# Nanobody variants against a RelE/StbE family toxin

A loop phenylalanine lay at the centre of the modelled binding site on the target, a type II toxin-antitoxin system mRNA interferase toxin of the RelE/StbE family, from candidate phyla bacteria. The binder was a 122-residue nanobody. All structures and changes in binding were computed, and none was measured.

Target sequence: MQVSFSPQFIRLFRKLPSALQEEALEKIEVFKDASNHQQLKVHKLKGELKNCYSFSVNYQYRILFLYFDKRKTEAVLLTVGDHDVYRGQ

Starting binder: EVQLLESGGGLVQPGGSLRLSCAASGFSFDDYGMVWVRQAPGKGPEWVSGISWIGGSTFYADSVKGRFTISRDNSKNTLYLQMNSLRAEDTAVYYCAKNLYYVSGGHRYDYRGQGTLVTVSS

The two are predicted to dock like this:
Amino acid sequence: MQVSFSPQFIRLFRKLPSALQEEALEKIEVFKDASNHQQLKVHKLKGELKNCYSFSVNYQYRILFLYFDKRKTEAVLLTVGDHDVYRGQ
Amino acid sequence: EVQLLESGGGLVQPGGSLRLSCAASGFSFDDYGMVWVRQAPGKGPEWVSGISWIGGSTFYADSVKGRFTISRDNSKNTLYLQMNSLRAEDTAVYYCAKNLYYVSGGHRYDYRGQGTLVTVSS
């Protein structure tokens, strides 16, 4: 599957420490293969974020995204952060 | 056969407004995110705006944010671009497209129409 970065994601990503940037990029590459989505704990969000999903970078940090198309061939990365990423929506 | 037909372009003074339409046929419009791309004379294509297949998420290039509004009507298989506060640098042929990367990295555009010309001139 294909992955695009939103302008907001790029701005937030650039503020991360370099070690975390490298870890996030590694997990984004893993995410491009849908067979890895269970290990990344991909799941649909609820409430105000009900059309959004998240996956794990590590035990503390997650990436929020949405699917651009119904068949889930393209994903747009929205935000990256710790547990408060769900509240900054 | 996939067909995308752009319309609504024209000649307008700086500060004016136009509304572009894109009539889609030959595919399940509701299943795809859609984008607007423009190409100014002598330049390469520039991504302008995108909207997810559900229509709940919209995205804009920094050069148009706050001035342009993308929307869609899935019951009419139609994509729209409302362009306000137009500037000379907005002069271009505007195309709609589906299934594309739109921010950083490679862009792939599935153009099917001739586009619609927008000219912003005094």

Numbering ran sequentially along each chain, without an antibody scheme. That phenylalanine, target Phe68, met binder Gly33 and Val35 from CDR1 and Trp53 from CDR2, while CDR3 reached target Gln2, Phe5 and Glu74. Each mutant was made from the incumbent, the best design so far, and compared with it.

1. Glutamate went in place of binder Gly33, which shared a backbone hydrogen bond with target Phe68. Once introduced, it was predicted to impair binding severely. No reliable pose emerged, perhaps because such a close backbone approach left no room for a long, charged side chain.

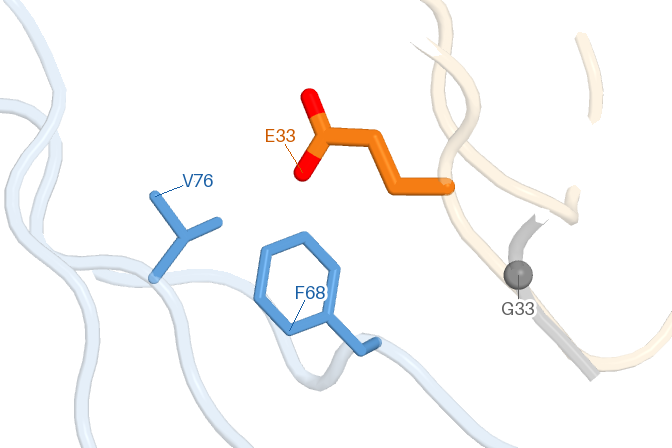
Glutamate in place of binder Gly33, with the old residue gray, the new one orange, and target Phe68 and Val76 blue. Here and below, any dashes link polar atoms that lie close in one sampled model; the description keeps to bonds found in a majority of the models.

2. Leucine went in place of binder Met34, which only grazed target Phe68. Given this substitution, the binder was expected to bind about as before, and methionine stayed. Leucine was equally peripheral and probably a fair hydrophobic stand-in. Binder Leu100 gained a backbone hydrogen bond to target Ser4, and binder Tyr102 met target Phe5, without evident benefit.

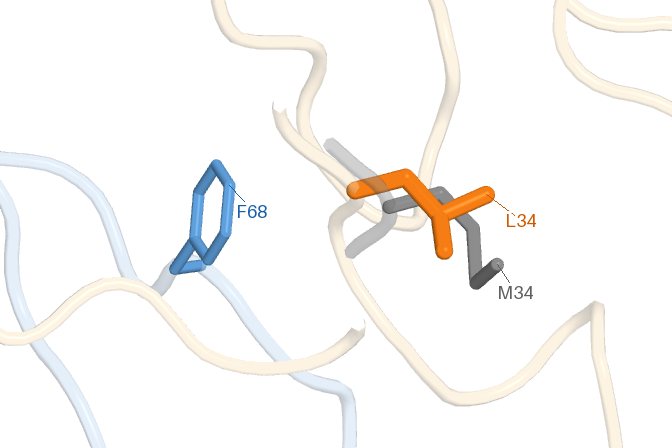
Leucine in place of binder Met34, with target Phe68.

3. Phenylalanine went in place of binder Tyr101, a CDR3 residue resting against target Gln2. The predicted grip tightened, and this mutant became the incumbent. Phe101 traded that packing for a backbone hydrogen bond to target Glu74. Losing the hydroxyl may have let the loop settle better against the target's strands.

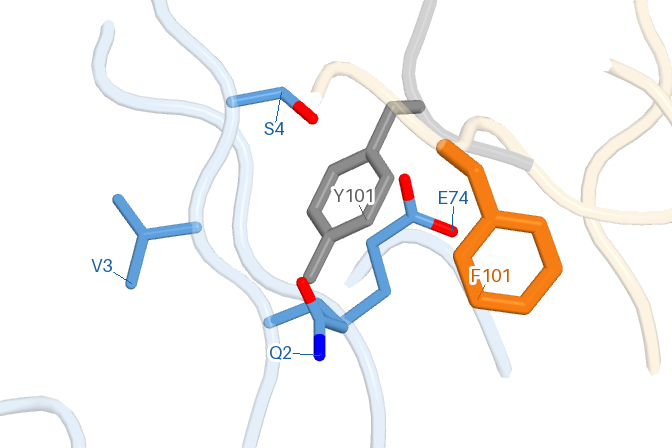
Phenylalanine in place of binder Tyr101, with target Gln2, Val3, Ser4 and Glu74.

4. Leucine went in place of binder Ile51, which brushed target Phe68 from CDR2. With it engineered in, the target was predicted to find the binder a looser partner. Leucine remained marginal to the interface, and binder Ser52 now leaned on Phe68. These contacts did not explain the loss.

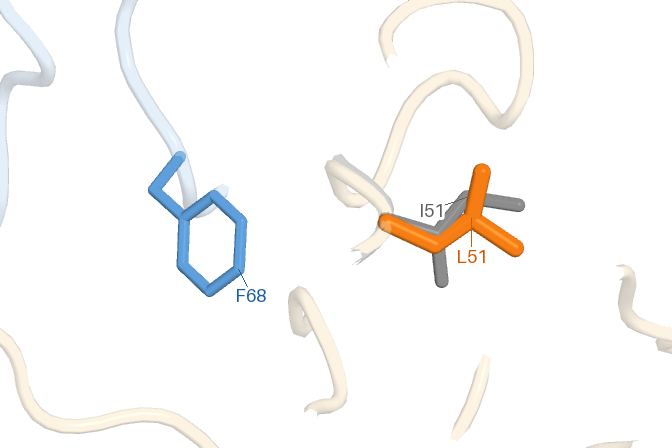
Leucine in place of binder Ile51, with target Phe68.

5. Glutamine went in place of binder Trp53, which lay across target Phe68, Asp69 and Lys70 and shared a backbone hydrogen bond with Phe68. If tested, the mutant was expected to come out far behind the incumbent. It could not be placed with confidence, suggesting that a small polar amide was a poor substitute for the broad indole ring.

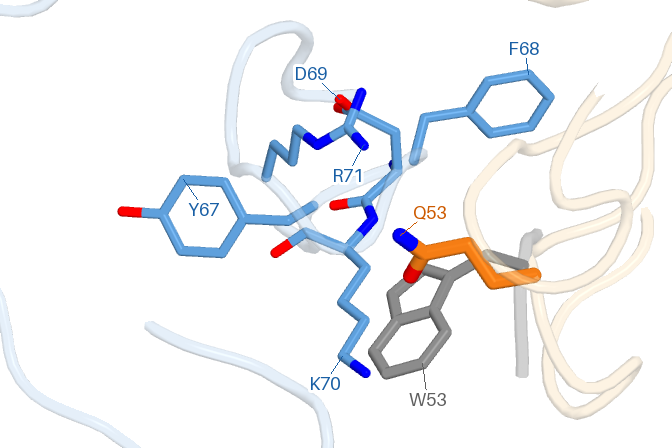
Glutamine in place of binder Trp53, laid onto the earlier design's pose, with target Tyr67 through Arg71.

6. Glycine went in place of binder Asn99, a CDR3 residue in faint contact with target Phe68 and Glu74. Its introduction improved predicted binding, and it was carried forward. Contact with both residues stayed faint, so any explanation was indirect: removing the side chain may have eased crowding or freed the loop's backbone.

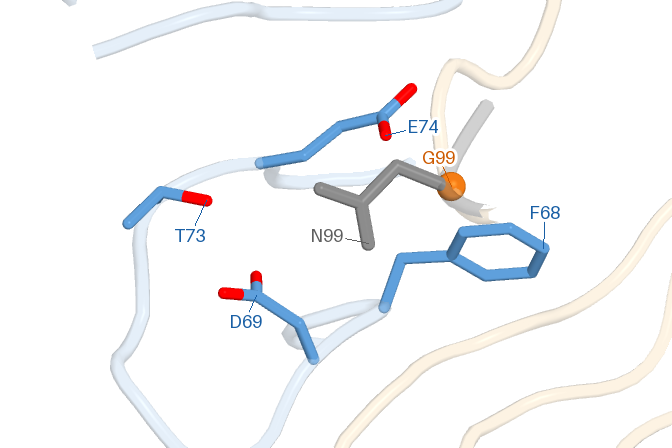
Glycine in place of binder Asn99, with target Phe68, Asp69, Thr73 and Glu74.

7. Isoleucine went in place of binder Leu100, whose backbone hydrogen-bonded to target Glu74. Given isoleucine, the binder was predicted to bind much the same, and leucine stayed. Ile100 lacked the bond and only skimmed target Phe68 and Glu74, suggesting that this bond was dispensable.

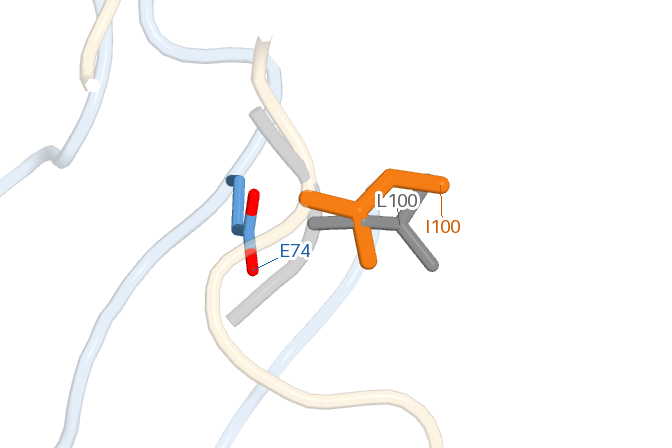
Isoleucine in place of binder Leu100, with target Glu74.

8. Tyrosine went in place of binder Ser52, which lightly touched target Leu66 and Phe68 from CDR2. The modelled grip loosened sharply. Tyrosine reached target Asn51 and Leu66, but binder Trp53 lost its backbone hydrogen bond to Phe68. The bulky ring probably wedged the two backbones apart.

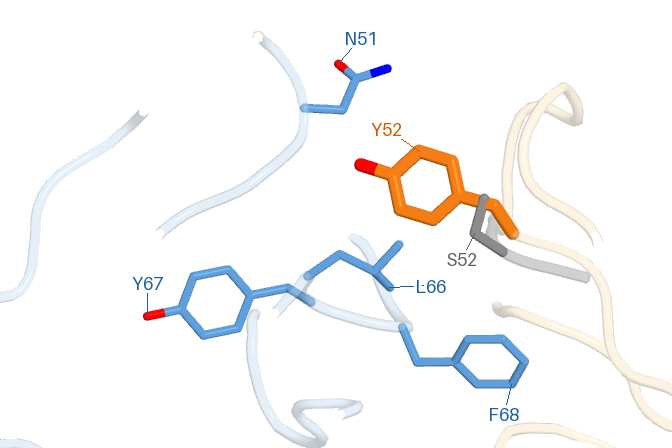
Tyrosine in place of binder Ser52, with target Asn51, Leu66, Tyr67 and Phe68.

9. Phenylalanine went in place of binder Ile51, at the fringe of target Phe68. Engineering it in made the binder a far looser predicted partner, with no dependable pose. Since leucine had also fared worse, isoleucine's branched shape may have supported CDR2 in a way that hydrophobicity alone could not.

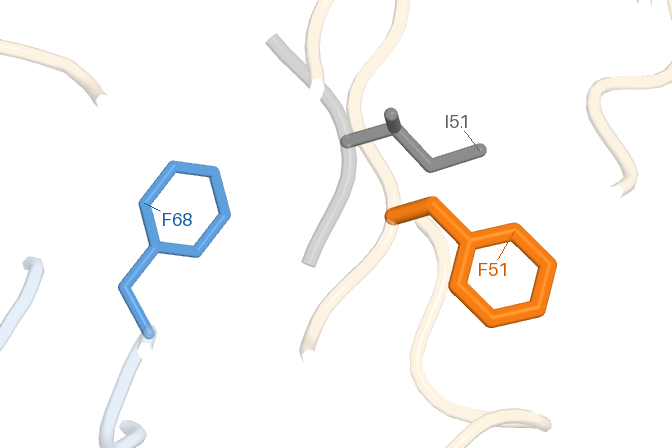
Phenylalanine in place of binder Ile51, with target Phe68.

10. Alanine went in place of binder Ser52, which scarcely reached target Leu66 and Phe68. The mutant was expected to come out ahead in a test, and it became the incumbent. Alanine nestled against Phe68, and binder Trp53 gained a hydrogen bond to the backbone of target Asp69. A small nonpolar group likely suited the aromatic ring better than a hydroxyl did.

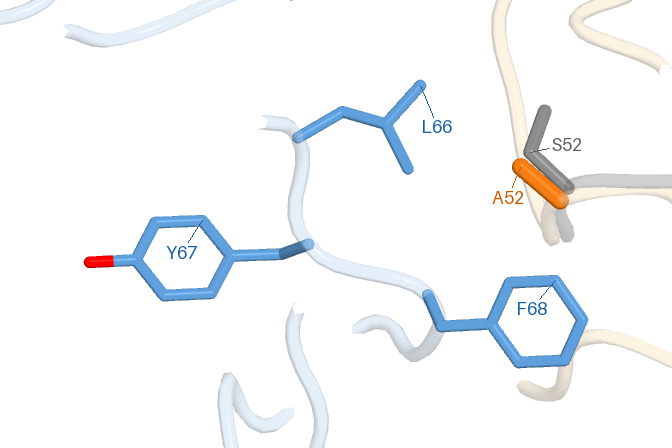
Alanine in place of binder Ser52, with target Leu66, Tyr67 and Phe68.

11. Arginine went in place of binder Tyr102, whose backbone hydrogen-bonded to target Ser4. When introduced, it had essentially no effect on predicted binding and was not kept. Arginine instead bonded to the backbone of target Phe5 and lay against Pro7, apparently an even exchange.

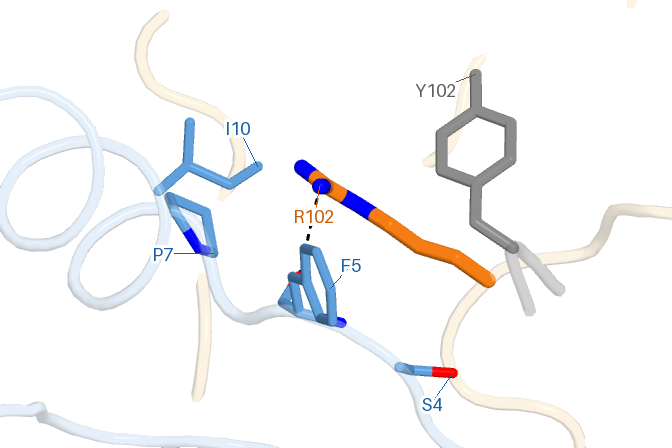
Arginine in place of binder Tyr102, with target Ser4, Phe5, Pro7 and Ile10.

12. Tryptophan went in place of binder Ala52, which sat against target Phe68. Given tryptophan, the binder was expected to bind far worse. Its position on the target became uncertain. As with tyrosine, the space seemed too small for an aromatic side chain.

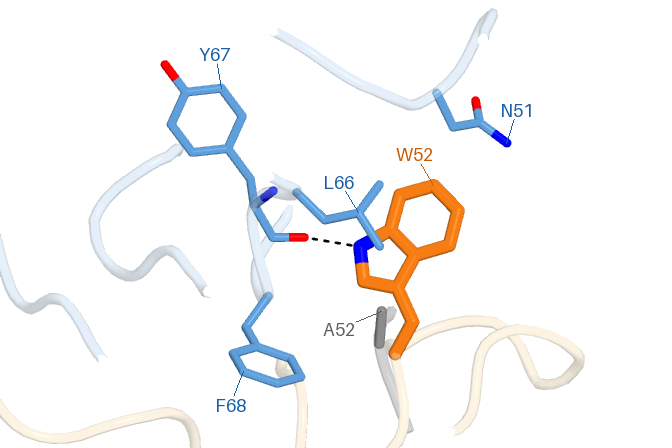
Tryptophan in place of binder Ala52, with target Asn51, Leu66, Tyr67 and Phe68.

13. Leucine went in place of binder Gly99, just within reach of target Phe68 and Glu74. This mutant's computed grip loosened greatly. The same faint contacts persisted and offered no explanation, although the result fitted a need for space or backbone freedom here.

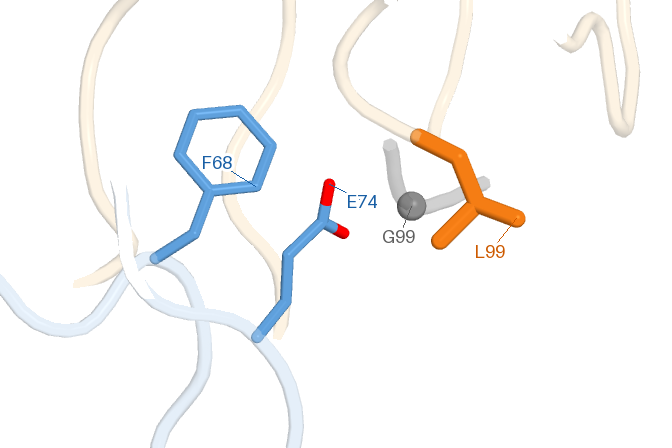
Leucine in place of binder Gly99, with target Phe68 and Glu74.

14. Methionine went in place of binder Trp53, which covered target Phe68, Asp69 and Lys70 and hydrogen-bonded to the backbones of Phe68 and Asp69. With it built in, the target was predicted to find the binder a much looser partner. Methionine touched the same residues but made neither bond. New contacts from binder Tyr32 to target Asp69 and binder His107 to target Gln2 did not compensate. The site probably favored the indole's flat shape and hydrogen-bond donor together.

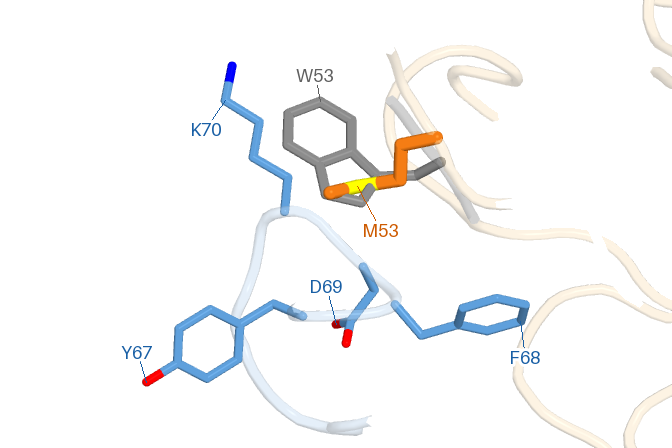
Methionine in place of binder Trp53, with target Tyr67, Phe68, Asp69 and Lys70.

15. Tyrosine went in place of binder Gly99, which hardly met target Phe68 and Glu74. If tested, it was expected to finish far behind the incumbent. The ring added only a glancing contact with target Thr73. Like leucine, it may have crowded or strained the base of CDR3.

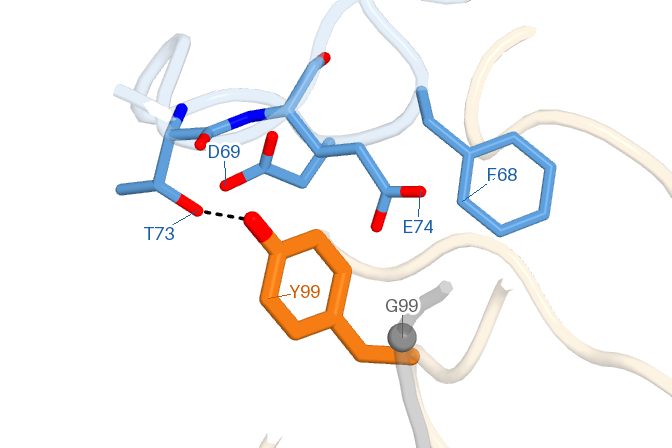
Tyrosine in place of binder Gly99, with target Phe68, Asp69, Thr73 and Glu74.

16. Glycine went in place of binder Asp31, a CDR1 residue that rested on target Lys70 and shared a backbone hydrogen bond with it. Once introduced, it left predicted binding about unchanged, and aspartate stayed. The packing disappeared but the bond survived, suggesting that the side chain contributed little.

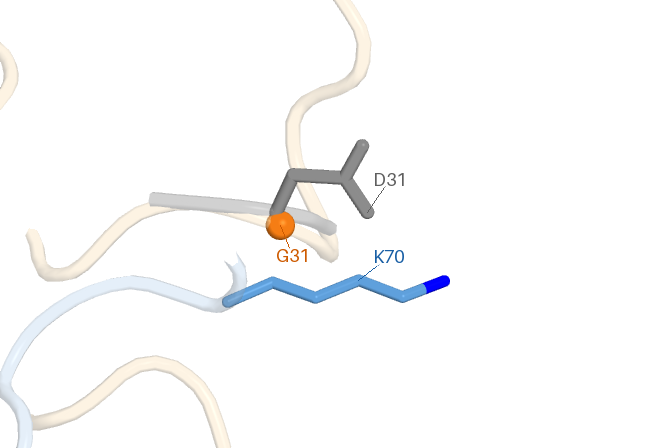
Glycine in place of binder Asp31, with target Lys70.

The best design was mutant 10, carrying alanine in place of Ser52, glycine in place of Asn99 and phenylalanine in place of Tyr101. It was predicted to bind far better than the start, with a confidently modelled interface.

Final binder: EVQLLESGGGLVQPGGSLRLSCAASGFSFDDYGMVWVRQAPGKGPEWVSGIAWIGGSTFYADSVKGRFTISRDNSKNTLYLQMNSLRAEDTAVYYCAKGLFYVSGGHRYDYRGQGTLVTVSS

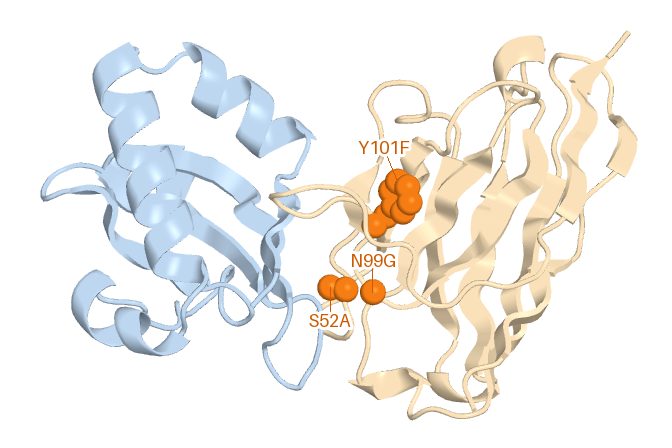
The whole final complex, with the target pale blue, the binder pale orange and the side chains that differed from the start as orange spheres.

The predictions favored a binder that fitted closely around target Phe68. Binder Gly33 and Trp53 bonded to its backbone, while Val35, Ala52, Trp53, Phe59 and Leu100 gave it nonpolar surroundings. Binder Phe59 also covered target Leu66, Val76 and Leu78. Salt bridges joined binder Asp62 to target Arg11 and binder Arg108 to target Glu74, though no mutant probed them.

On the binder, the predictions favored glycine at 33 and 99, isoleucine at 51, a small nonpolar residue at 52, tryptophan at 53, and phenylalanine over tyrosine at 101. Positions 31, 34, 100 and 102 each tolerated the one alternative tried. The changes to avoid were bulk at 33, 52 or 99, a differently shaped hydrophobic residue at 51, and a flexible chain in place of the indole at 53.